# Side-chain chemistry at a helical target surface: mutational analysis of a three-helix minibinder

## The target site and the starting binder

The target is a bacterial dinitrogenase iron-molybdenum cofactor biosynthesis domain-containing protein; the sequence used may be one domain of it.

Target sequence: MLICLPLEGEKINSLLSVRFEEAKYFLLIDNETKELEIVENLASCDEAVYLATTKRPKVIITGNLLPASFDFLKASGVKIISGVFGQSGKEALENYKKGKLKPIETHQTTVKGKLL

The binder is a 64-residue minibinder with three helices.

Starting binder sequence: SEEEELEEEAAIISENMTTAELERIKRRNYRRYLRSRGGKYAKEYVAIFMRVLDILEKKEEEAQ

Predicted structure:
Amino acid sequence: MLICLPLEGEKINSLLSVRFEEAKYFLLIDNETKELEIVENLASCDEAVYLATTKRPKVIITGNLLPASFDFLKASGVKIISGVFGQSGKEALENYKKGKLKPIETHQTTVKGKLL
Amino acid sequence: SEEEELEEEAAIISENMTTAELERIKRRNYRRYLRSRGGKYAKEYVAIFMRVLDILEKKEEEAQ
Repeated sequence: MLICLPLEGEKINSLLSVRFEEAKYFLLIDNETKELEIVENLASCDEAVYLATTKRPKVIITGNLLPASFDFLKASGVKIISGVFGQSGKEALENYKKGKLKPIETHQTTVKGKLL
Repeated sequence: SEEEELEEEAAIISENMTTAELERIKRRNYRRYLRSRGGKYAKEYVAIFMRVLDILEKKEEEAQ
């Protein structure tokens, strides 16, 4: 199972990105084989989803996403675990394996009275 | 119209297209998705993107 981690550095122990679209790197790790691939995100923010989806991950574990990014990924069949902050990629992956992180089935909507 | 763009795009996609042609279609539909964000046909642009991606994967497997 291929897992995508947006990171601020090239290593699995690098900080997980606060915003998916602004990640410096995407780490792709096969949870079964432990094989790694690093993809540098050199393009603009709107290229992040294009790059990540092209790699066909089953799961993305990340901080925030823009609504358009969430909708694209969800429509493409990717499982999204968002709202993960203050963790390294390694910590996030370990917590995912322990069942401590919950996937989001719908993108977050504004609470009544809050405007975008 | 947006519906006409979708119909034209869906009609031309073929396993016989080159990788370069398929990559251009993939990028075009991603850009259309971004422009249409929240629009009536957003899911259809994603579906075309994924269809192209499936064809590209099949071609890579056959080349092995």

Both the structures and the outcomes below are model predictions, and experiments might tell a different story.

The site lies mostly on target helices. Asp46, Glu47, Val49, Tyr50, Thr53 and Thr54 form one stretch, and Pro67, Ala68, Asp71, Phe72, Ala75 and Ser76 form another; Arg56 sits in a loop. It therefore offers a greasy, partly aromatic centre with charged residues around it. The starting binder meets this surface with its second and third helices and the loop between them. Each mutant is compared with the baseline, the best design so far, and replaces it only when predicted to be better.

## The inter-helix loop and the third helix

The first mutation, R37W, falls in the binder's loop, where Arg37 packs against target Ala68. The interaction between the target and the R37W mutant is predicted to benefit, and the mutation is carried into the baseline. Trp37 now lies against target Pro67 and Ala68 and hydrogen-bonds to Asp71. The broad aromatic ring covers more of the target than arginine did, although whether this causes the gain remains open.

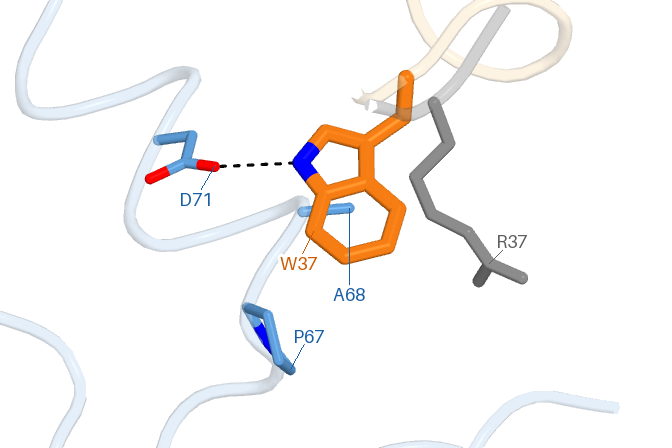
Close-up of R37W, with the old side chain in gray, the new one in orange and target residues Pro67, Ala68 and Asp71 in blue. Only one of the repeated predictions is pictured each time, with dashes for its possible hydrogen bonds; a bond that most other predictions lack is treated as absent in the text.

L53V shortens a side chain on the binder's third helix, where Leu53 packs on target Thr54 and Arg56. It yields a binder that, compared with the baseline, is predicted to grip the target less firmly. Val53 makes only marginal contact with Thr53 and Thr54, and binder residues Lys26 and Glu57 lose their polar contacts with Thr54 and Arg56. The smaller side chain probably leaves this edge underfilled. The baseline keeps Leu53.

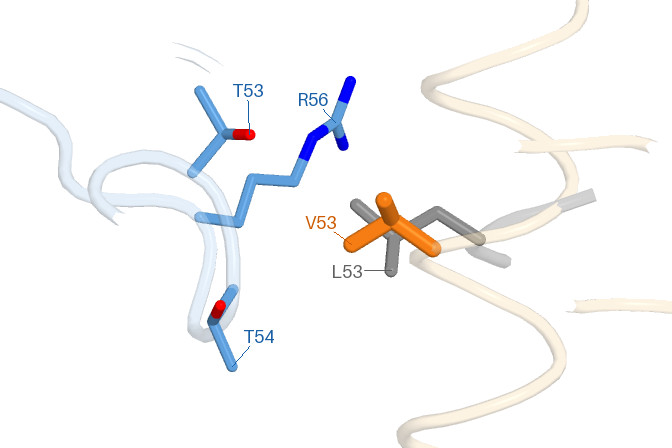
Close-up of L53V beside target residues Thr53, Thr54 and Arg56.

V46L enlarges a residue on the same helix; Val46 packs on target Phe72, Ala75 and Ser76. If V46L is made in this binder, binding to the target is predicted to go down sharply. The model gives no dependable placement for the mutant, so its new contacts cannot be read. The extra bulk may be hard to fit here. Val46 stays.

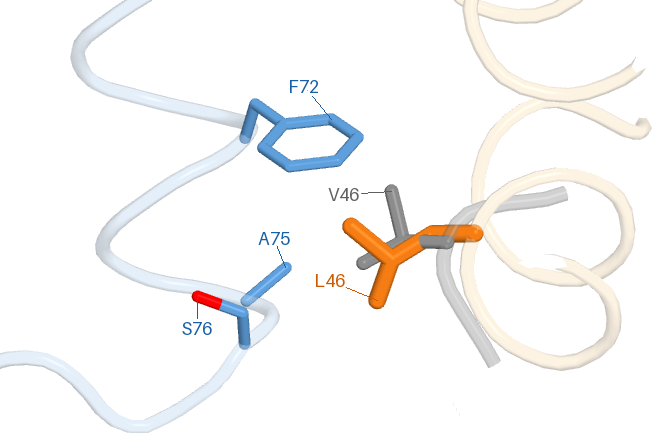
Close-up of V46L beside target residues Phe72, Ala75 and Ser76.

## Tyr33 and its neighbours

Y33E replaces an aromatic residue on the binder's second helix. Tyr33 packs on target Ala68 and Phe72, and its side chain hydrogen-bonds to the backbone of both. The mutant is predicted to be a far looser binder than the baseline, which is retained. Its pose is too uncertain to interpret. A likely reason is that glutamate brings a negative charge to this position while removing the aromatic ring.

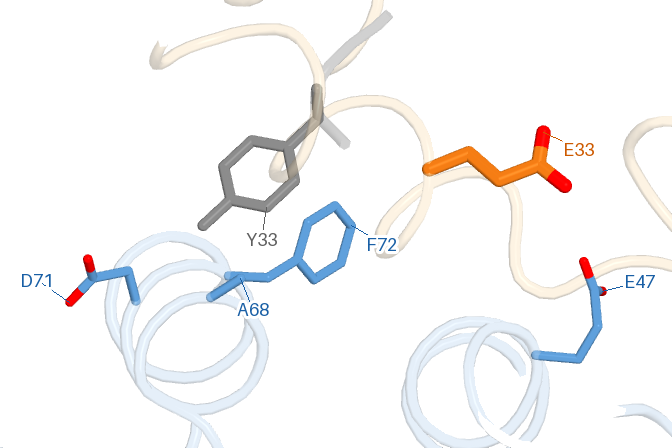
Close-up of Y33E, laid onto the earlier design's pose, with target residues Glu47, Ala68, Asp71 and Phe72.

Y33L tests an uncharged, greasy side chain at the same position, against the same Tyr33 contacts. The interaction between the target and the Y33L mutant is predicted to suffer badly. Again no reliable pose emerges. Leucine is hydrophobic but has neither the ring nor the hydroxyl of tyrosine, which suggests that greasiness alone is not enough. Tyr33 remains in the baseline.

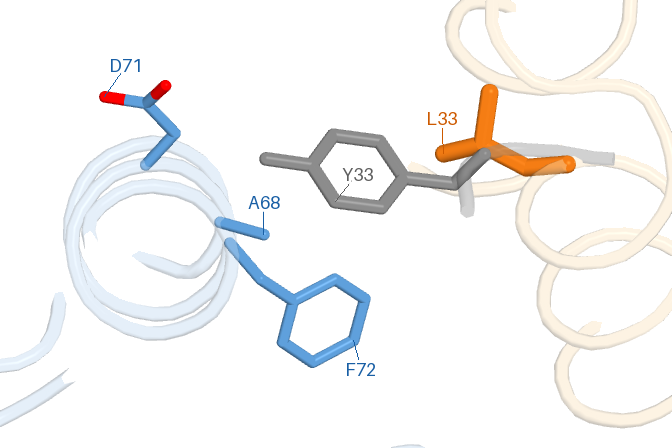
Close-up of Y33L beside target residues Ala68, Asp71 and Phe72.

The next mutant combines K26T, Y30W and Y33I, all on the second helix. In the baseline, Lys26 packs on target Tyr50 and hydrogen-bonds to Thr54, Tyr30 packs on Val49, Tyr50 and Phe72 and hydrogen-bonds to the backbone of Asp46, and Tyr33 makes the contacts already described. The triple mutant yields a binder that, compared with the baseline, is predicted to grip the target far less firmly. The model does not settle on a bound arrangement. Y33I removes the ring and hydroxyl, as Y33L does, but the three effects cannot be separated. None is kept.

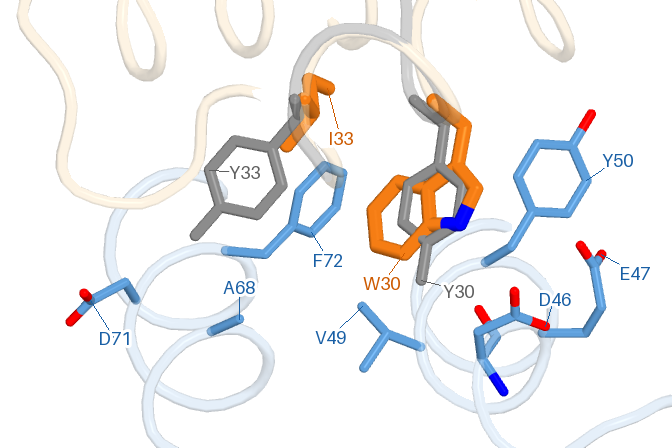
Close-up of Y30W and Y33I, laid onto the earlier design's pose, with target residues including Asp46, Val49, Tyr50, Ala68 and Phe72.

Y33H, M50V and L53I are then made together. Tyr33 sits on target Ala68 and Phe72, Met50 on Arg56 and Ser76, and Leu53 on Thr54 and Arg56. If these mutations are made in this binder, binding to the target is predicted to fall steeply. The new contacts are undefined because the pose is not trustworthy. Losing the tyrosine may contribute, but the blame cannot be assigned, and the baseline is unchanged.

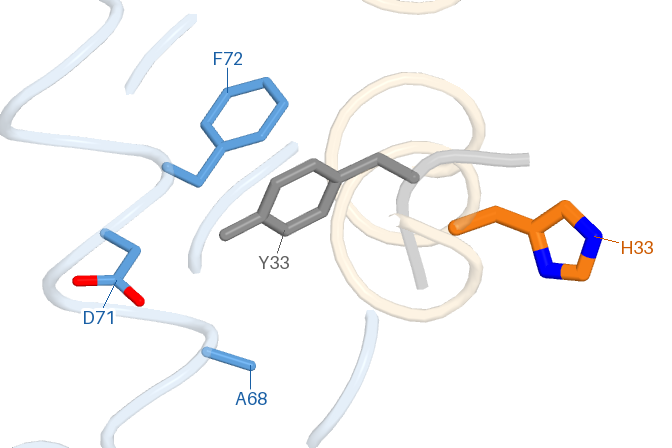
Close-up of Y33H, laid onto the earlier design's pose, with target residues Ala68, Asp71 and Phe72.

## The faces of the second and third helices

M50F puts an aromatic ring on the third helix in place of Met50, which packs on target Arg56 and Ser76. The mutant is likely a looser binder than the baseline, according to the prediction. Phe50 keeps both contacts and adds Phe72, while binder Phe49 loses its contact with Thr53. The contacts at position 50 do not explain the result; the bulkier ring may disturb its neighbour. Met50 is retained.

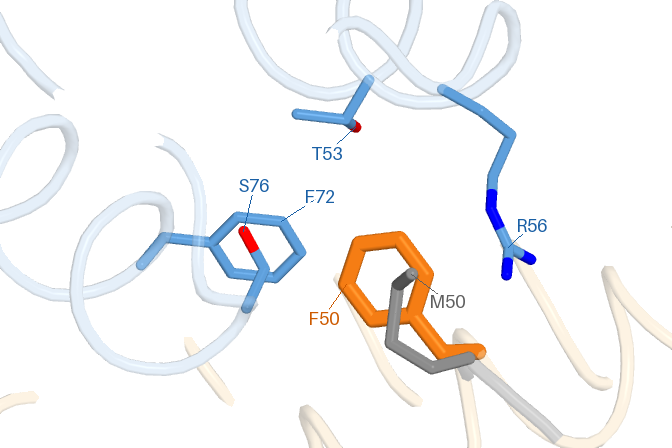
Close-up of M50F beside target residues Thr53, Arg56, Phe72 and Ser76.

F49I changes the adjacent residue, Phe49, which packs on target Tyr50, Thr53 and Phe72. The interaction between the target and the F49I mutant is predicted to suffer severely. No well-defined pose is returned. Isoleucine is smaller and lacks the aromatic ring, a probable handicap between two aromatic target residues. Phe49 stays in the baseline.

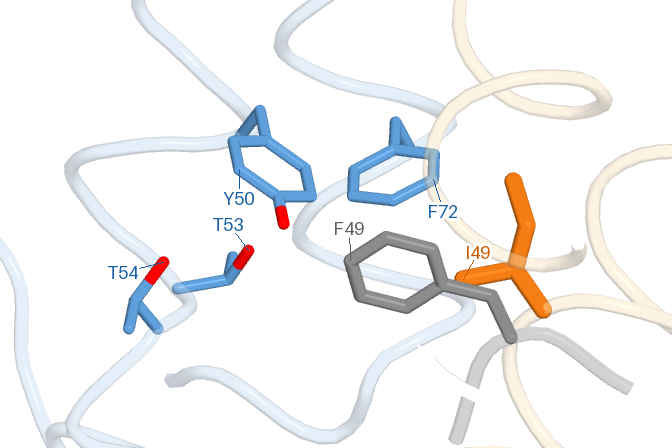
Close-up of F49I beside target residues Tyr50, Thr53, Thr54 and Phe72.

R27M, Y33N and L34W form the next mutant, all on the second helix. Arg27 forms a salt bridge with target Glu47 and packs on Tyr50, Tyr33 holds Ala68 and Phe72, and Leu34 only grazes Asp46. The combination yields a binder that, compared with the baseline, is predicted to grip the target much less firmly. Its contacts cannot be assigned with any confidence. R27M removes a favourable charge and Y33N an aromatic ring, but their shares are unknown. The baseline carries on without them.

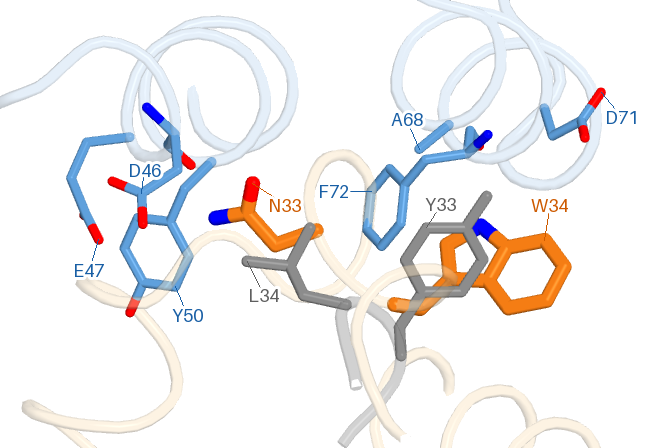
Close-up of Y33N and L34W, laid onto the earlier design's pose, with target residues including Asp46, Glu47, Tyr50, Ala68 and Phe72.

F49W returns to Phe49, this time with a larger aromatic residue in place of the one touching target Tyr50, Thr53 and Phe72. If F49W is made in this binder, binding to the target is predicted to go down. Trp49 preserves all three contacts, but nearby binder residues lose some of theirs: Lys26 and Leu53 with Thr54, and Met50 with Arg56. The larger ring probably crowds its surroundings. Phe49 is kept.

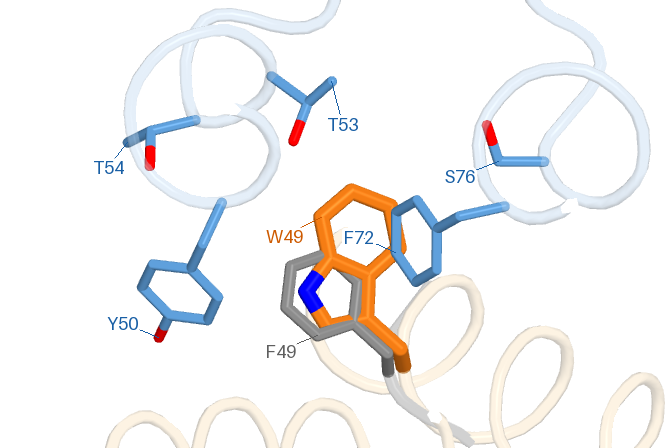
Close-up of F49W beside target residues Tyr50, Thr53, Thr54, Phe72 and Ser76.

Y30H, L53F and E57Q span both helices. Tyr30 packs on target Val49, Tyr50 and Phe72 and hydrogen-bonds to the Asp46 backbone, Leu53 packs on Thr54 and Arg56, and Glu57 forms a salt bridge with Arg56. The triple mutant is predicted to bind far more loosely than the baseline. The modelled pose is too unsure to yield contacts. E57Q removes the negative charge facing Arg56, one possible factor among three. All three positions revert.

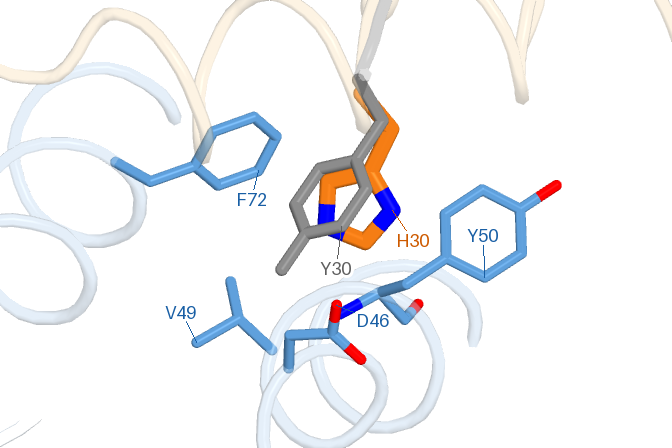
Close-up of Y30H, laid onto the earlier design's pose, with target residues Asp46, Val49, Tyr50 and Phe72.

## Near target Asp46 and at the loop

L34V trims a second-helix residue whose only target contact is a light touch on Asp46. The interaction between the target and the L34V mutant is predicted to suffer. Val34 has no lasting contact with the target, consistent with its smaller size, though so weak a contact may not account for the whole loss. Leu34 remains.

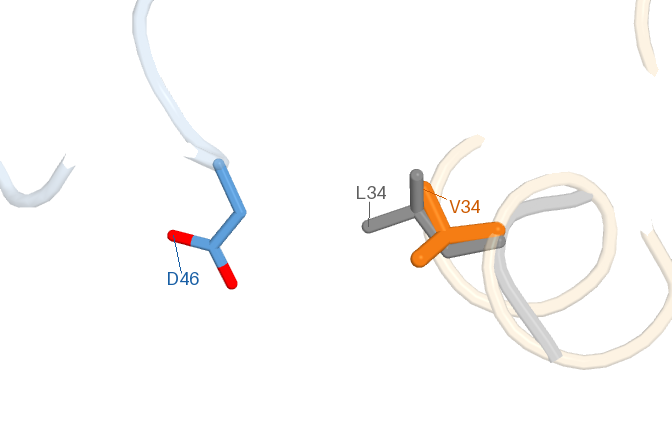
Close-up of L34V beside target residue Asp46.

W37K revisits the loop, where Trp37 packs on target Pro67 and Ala68 and hydrogen-bonds to Asp71. It yields a binder that, compared with the baseline, is predicted to grip the target just as firmly. Lys37 makes no stable contact, so the contacts do not explain this tie. The tryptophan's interactions appear not to be essential, but with no gain predicted, the baseline keeps Trp37.

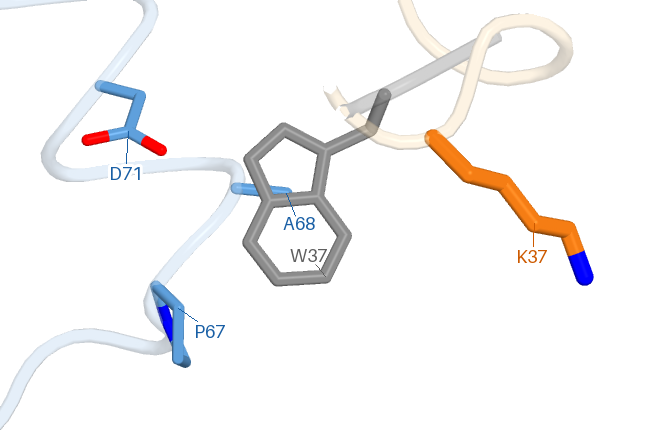
Close-up of W37K beside target residues Pro67, Ala68 and Asp71.

## Around target Tyr50

K26Y, Y30L and M50Y are combined next. Lys26 packs on target Tyr50 and hydrogen-bonds to Thr54, Tyr30 packs on Val49, Tyr50 and Phe72 and hydrogen-bonds to the Asp46 backbone, and Met50 touches Arg56 and Ser76. If the three are made in this binder, binding to the target is predicted to drop heavily. The model offers no clear pose. Y30L removes an aromatic ring from an aromatic neighbourhood, a plausible but unisolated cause. The baseline is unaltered.

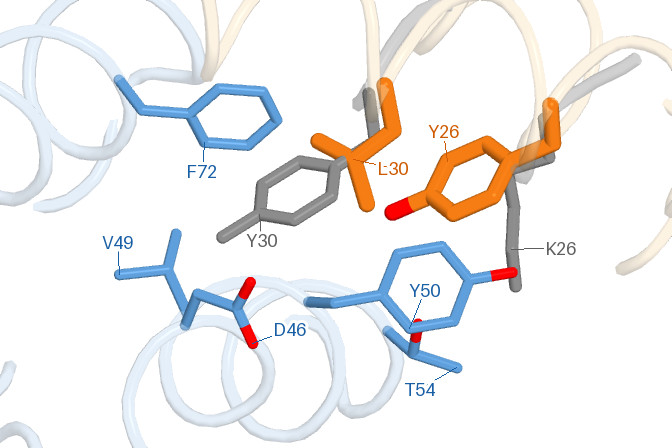
Close-up of Y30L and K26Y, laid onto the earlier design's pose, with target residues Asp46, Val49, Tyr50, Thr54 and Phe72.

A10G, Y30F and E60K follow. Ala10 on the first helix and Glu60 on the third have no steady target contact, whereas Tyr30 has the contacts just listed. The triple mutant is likely a tighter binder than the baseline, by prediction, and all three mutations are carried forward. Phe30 still packs on Val49, Tyr50 and Phe72 but loses the hydrogen bond to Asp46; Gly10 and Lys60 remain out of contact. The ring thus seems to matter more than the hydroxyl at position 30, but the gain cannot be credited to any one mutation.

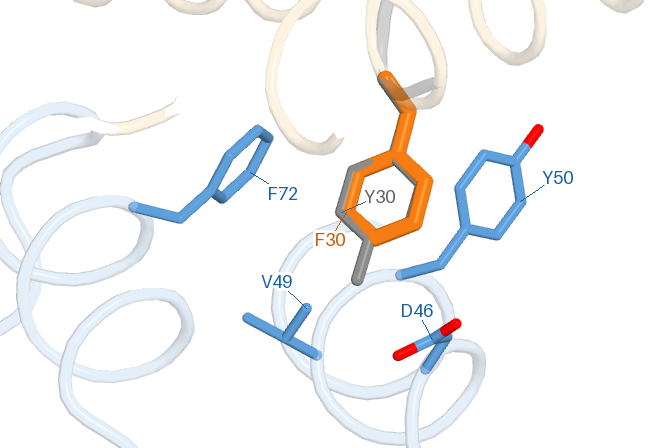
Close-up of Y30F beside target residues Asp46, Val49, Tyr50 and Phe72.

R27E reverses a charge on the second helix, where Arg27 pairs with target Glu47 and packs on Tyr50. The interaction between the target and the R27E mutant is predicted to be essentially unaffected. Glu27 still packs on Tyr50, but the salt bridge is gone. That pairing therefore probably contributes little here. Arg27 stays in the baseline.

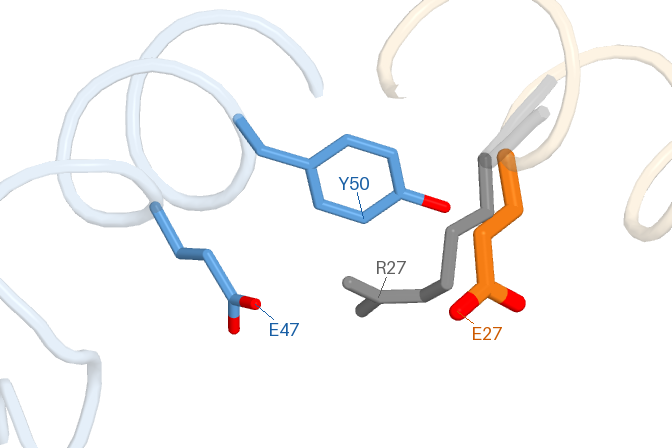
Close-up of R27E beside target residues Glu47 and Tyr50.

## The first and second helices in combination

E5A, R27E and Y33F are made together. Glu5, on the first helix, has no steady target contact; Arg27 reaches Glu47 and Tyr50, and Tyr33 reaches Ala68 and Phe72. The mutant yields a binder that, compared with the baseline, is predicted to grip the target less firmly. Glu27 keeps Tyr50, while Phe33 packs on Asp71 and Phe72 and loses Ala68 and both hydrogen bonds. Since R27E alone is neutral, the missing hydroxyl at position 33 is a likely contributor, though E5A is not excluded. The baseline stands.

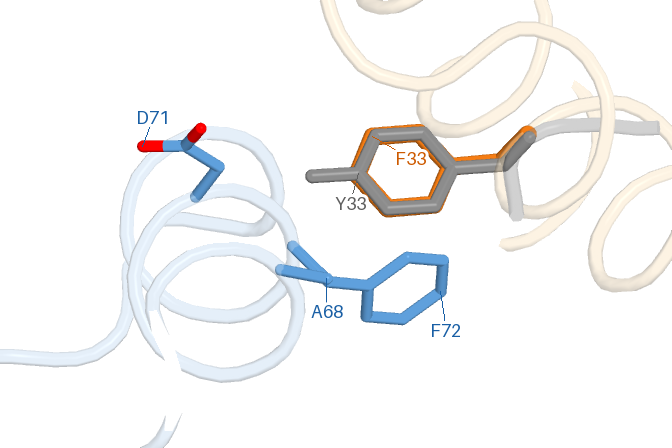
Close-up of Y33F beside target residues Ala68, Asp71 and Phe72.

I12R, R27E and Y33F form a related mutant. Ile12, on the first helix, does not steadily touch the target, and Arg27 and Tyr33 start from the same contacts as before. If these mutations are made in this binder, binding to the target is predicted to fall drastically. Arg12 makes no steady contact either, Glu27 and Phe33 behave as in the previous mutant, and binder Arg31 gains a salt bridge with Glu47. The contacts do not account for the larger loss; placing a charge at Ile12 may disturb the binder itself. None of the three is adopted.

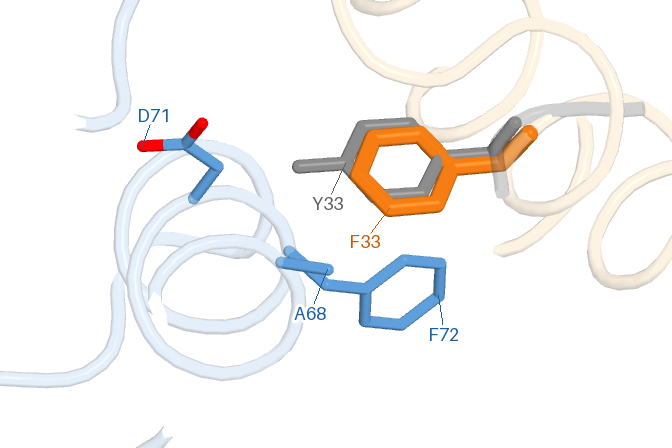
Close-up of Y33F, from the mutant that also carries I12R and R27E, beside target residues Ala68, Asp71 and Phe72.

## The resulting binder

The best design overall carries R37W, A10G, Y30F and E60K, and is predicted to bind far better than the starting binder.

Final binder sequence: SEEEELEEEGAIISENMTTAELERIKRRNFRRYLRSWGGKYAKEYVAIFMRVLDILEKKKEEAQ

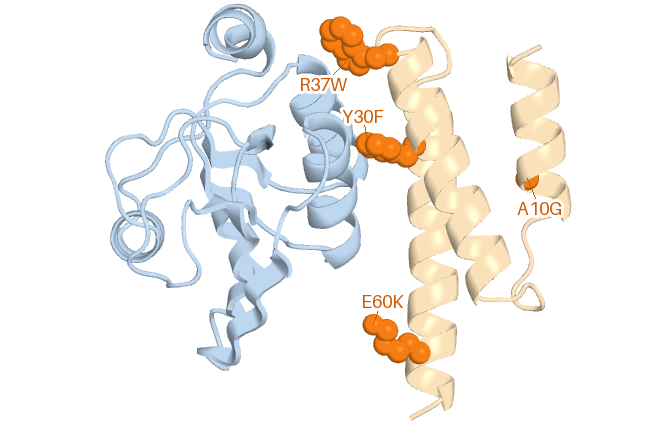
The whole final complex, with the target in pale blue, the binder in pale orange and the side chains that differ from the start as orange spheres.

## What this target wants from a binder

The predictions favor a compact, well-fitted greasy core on the binder's second and third helices, built around target Tyr50 and Phe72. Position 33 is the most demanding: tyrosine, with both ring and hydroxyl, is preferred. Glutamate and leucine each fail badly there on their own, and every mutant with another replacement is also predicted to be worse, although those replacements came in company. Position 30 appears to want an aromatic ring, and phenylalanine serves in the best design, but no mutant tests it alone.

On the third helix, size matters closely. Phenylalanine suits position 49 better than isoleucine or tryptophan, valine suits 46 better than leucine, methionine suits 50 better than phenylalanine, and leucine suits 53 better than valine. At the margin, leucine is preferred over valine at 34.

Charge is less decisive. Glu57 and Asp54 both pair with target Arg56, which makes acidic residues sensible there, but neither is tested alone. Arg27 can become glutamate without predicted cost. At position 37, tryptophan improves on arginine, yet lysine matches it, so contact alone is a poor guide. What to avoid, on these predictions, is giving up Tyr33, resizing the third-helix core, or assuming that a residue without target contact, such as Ile12, can be changed freely.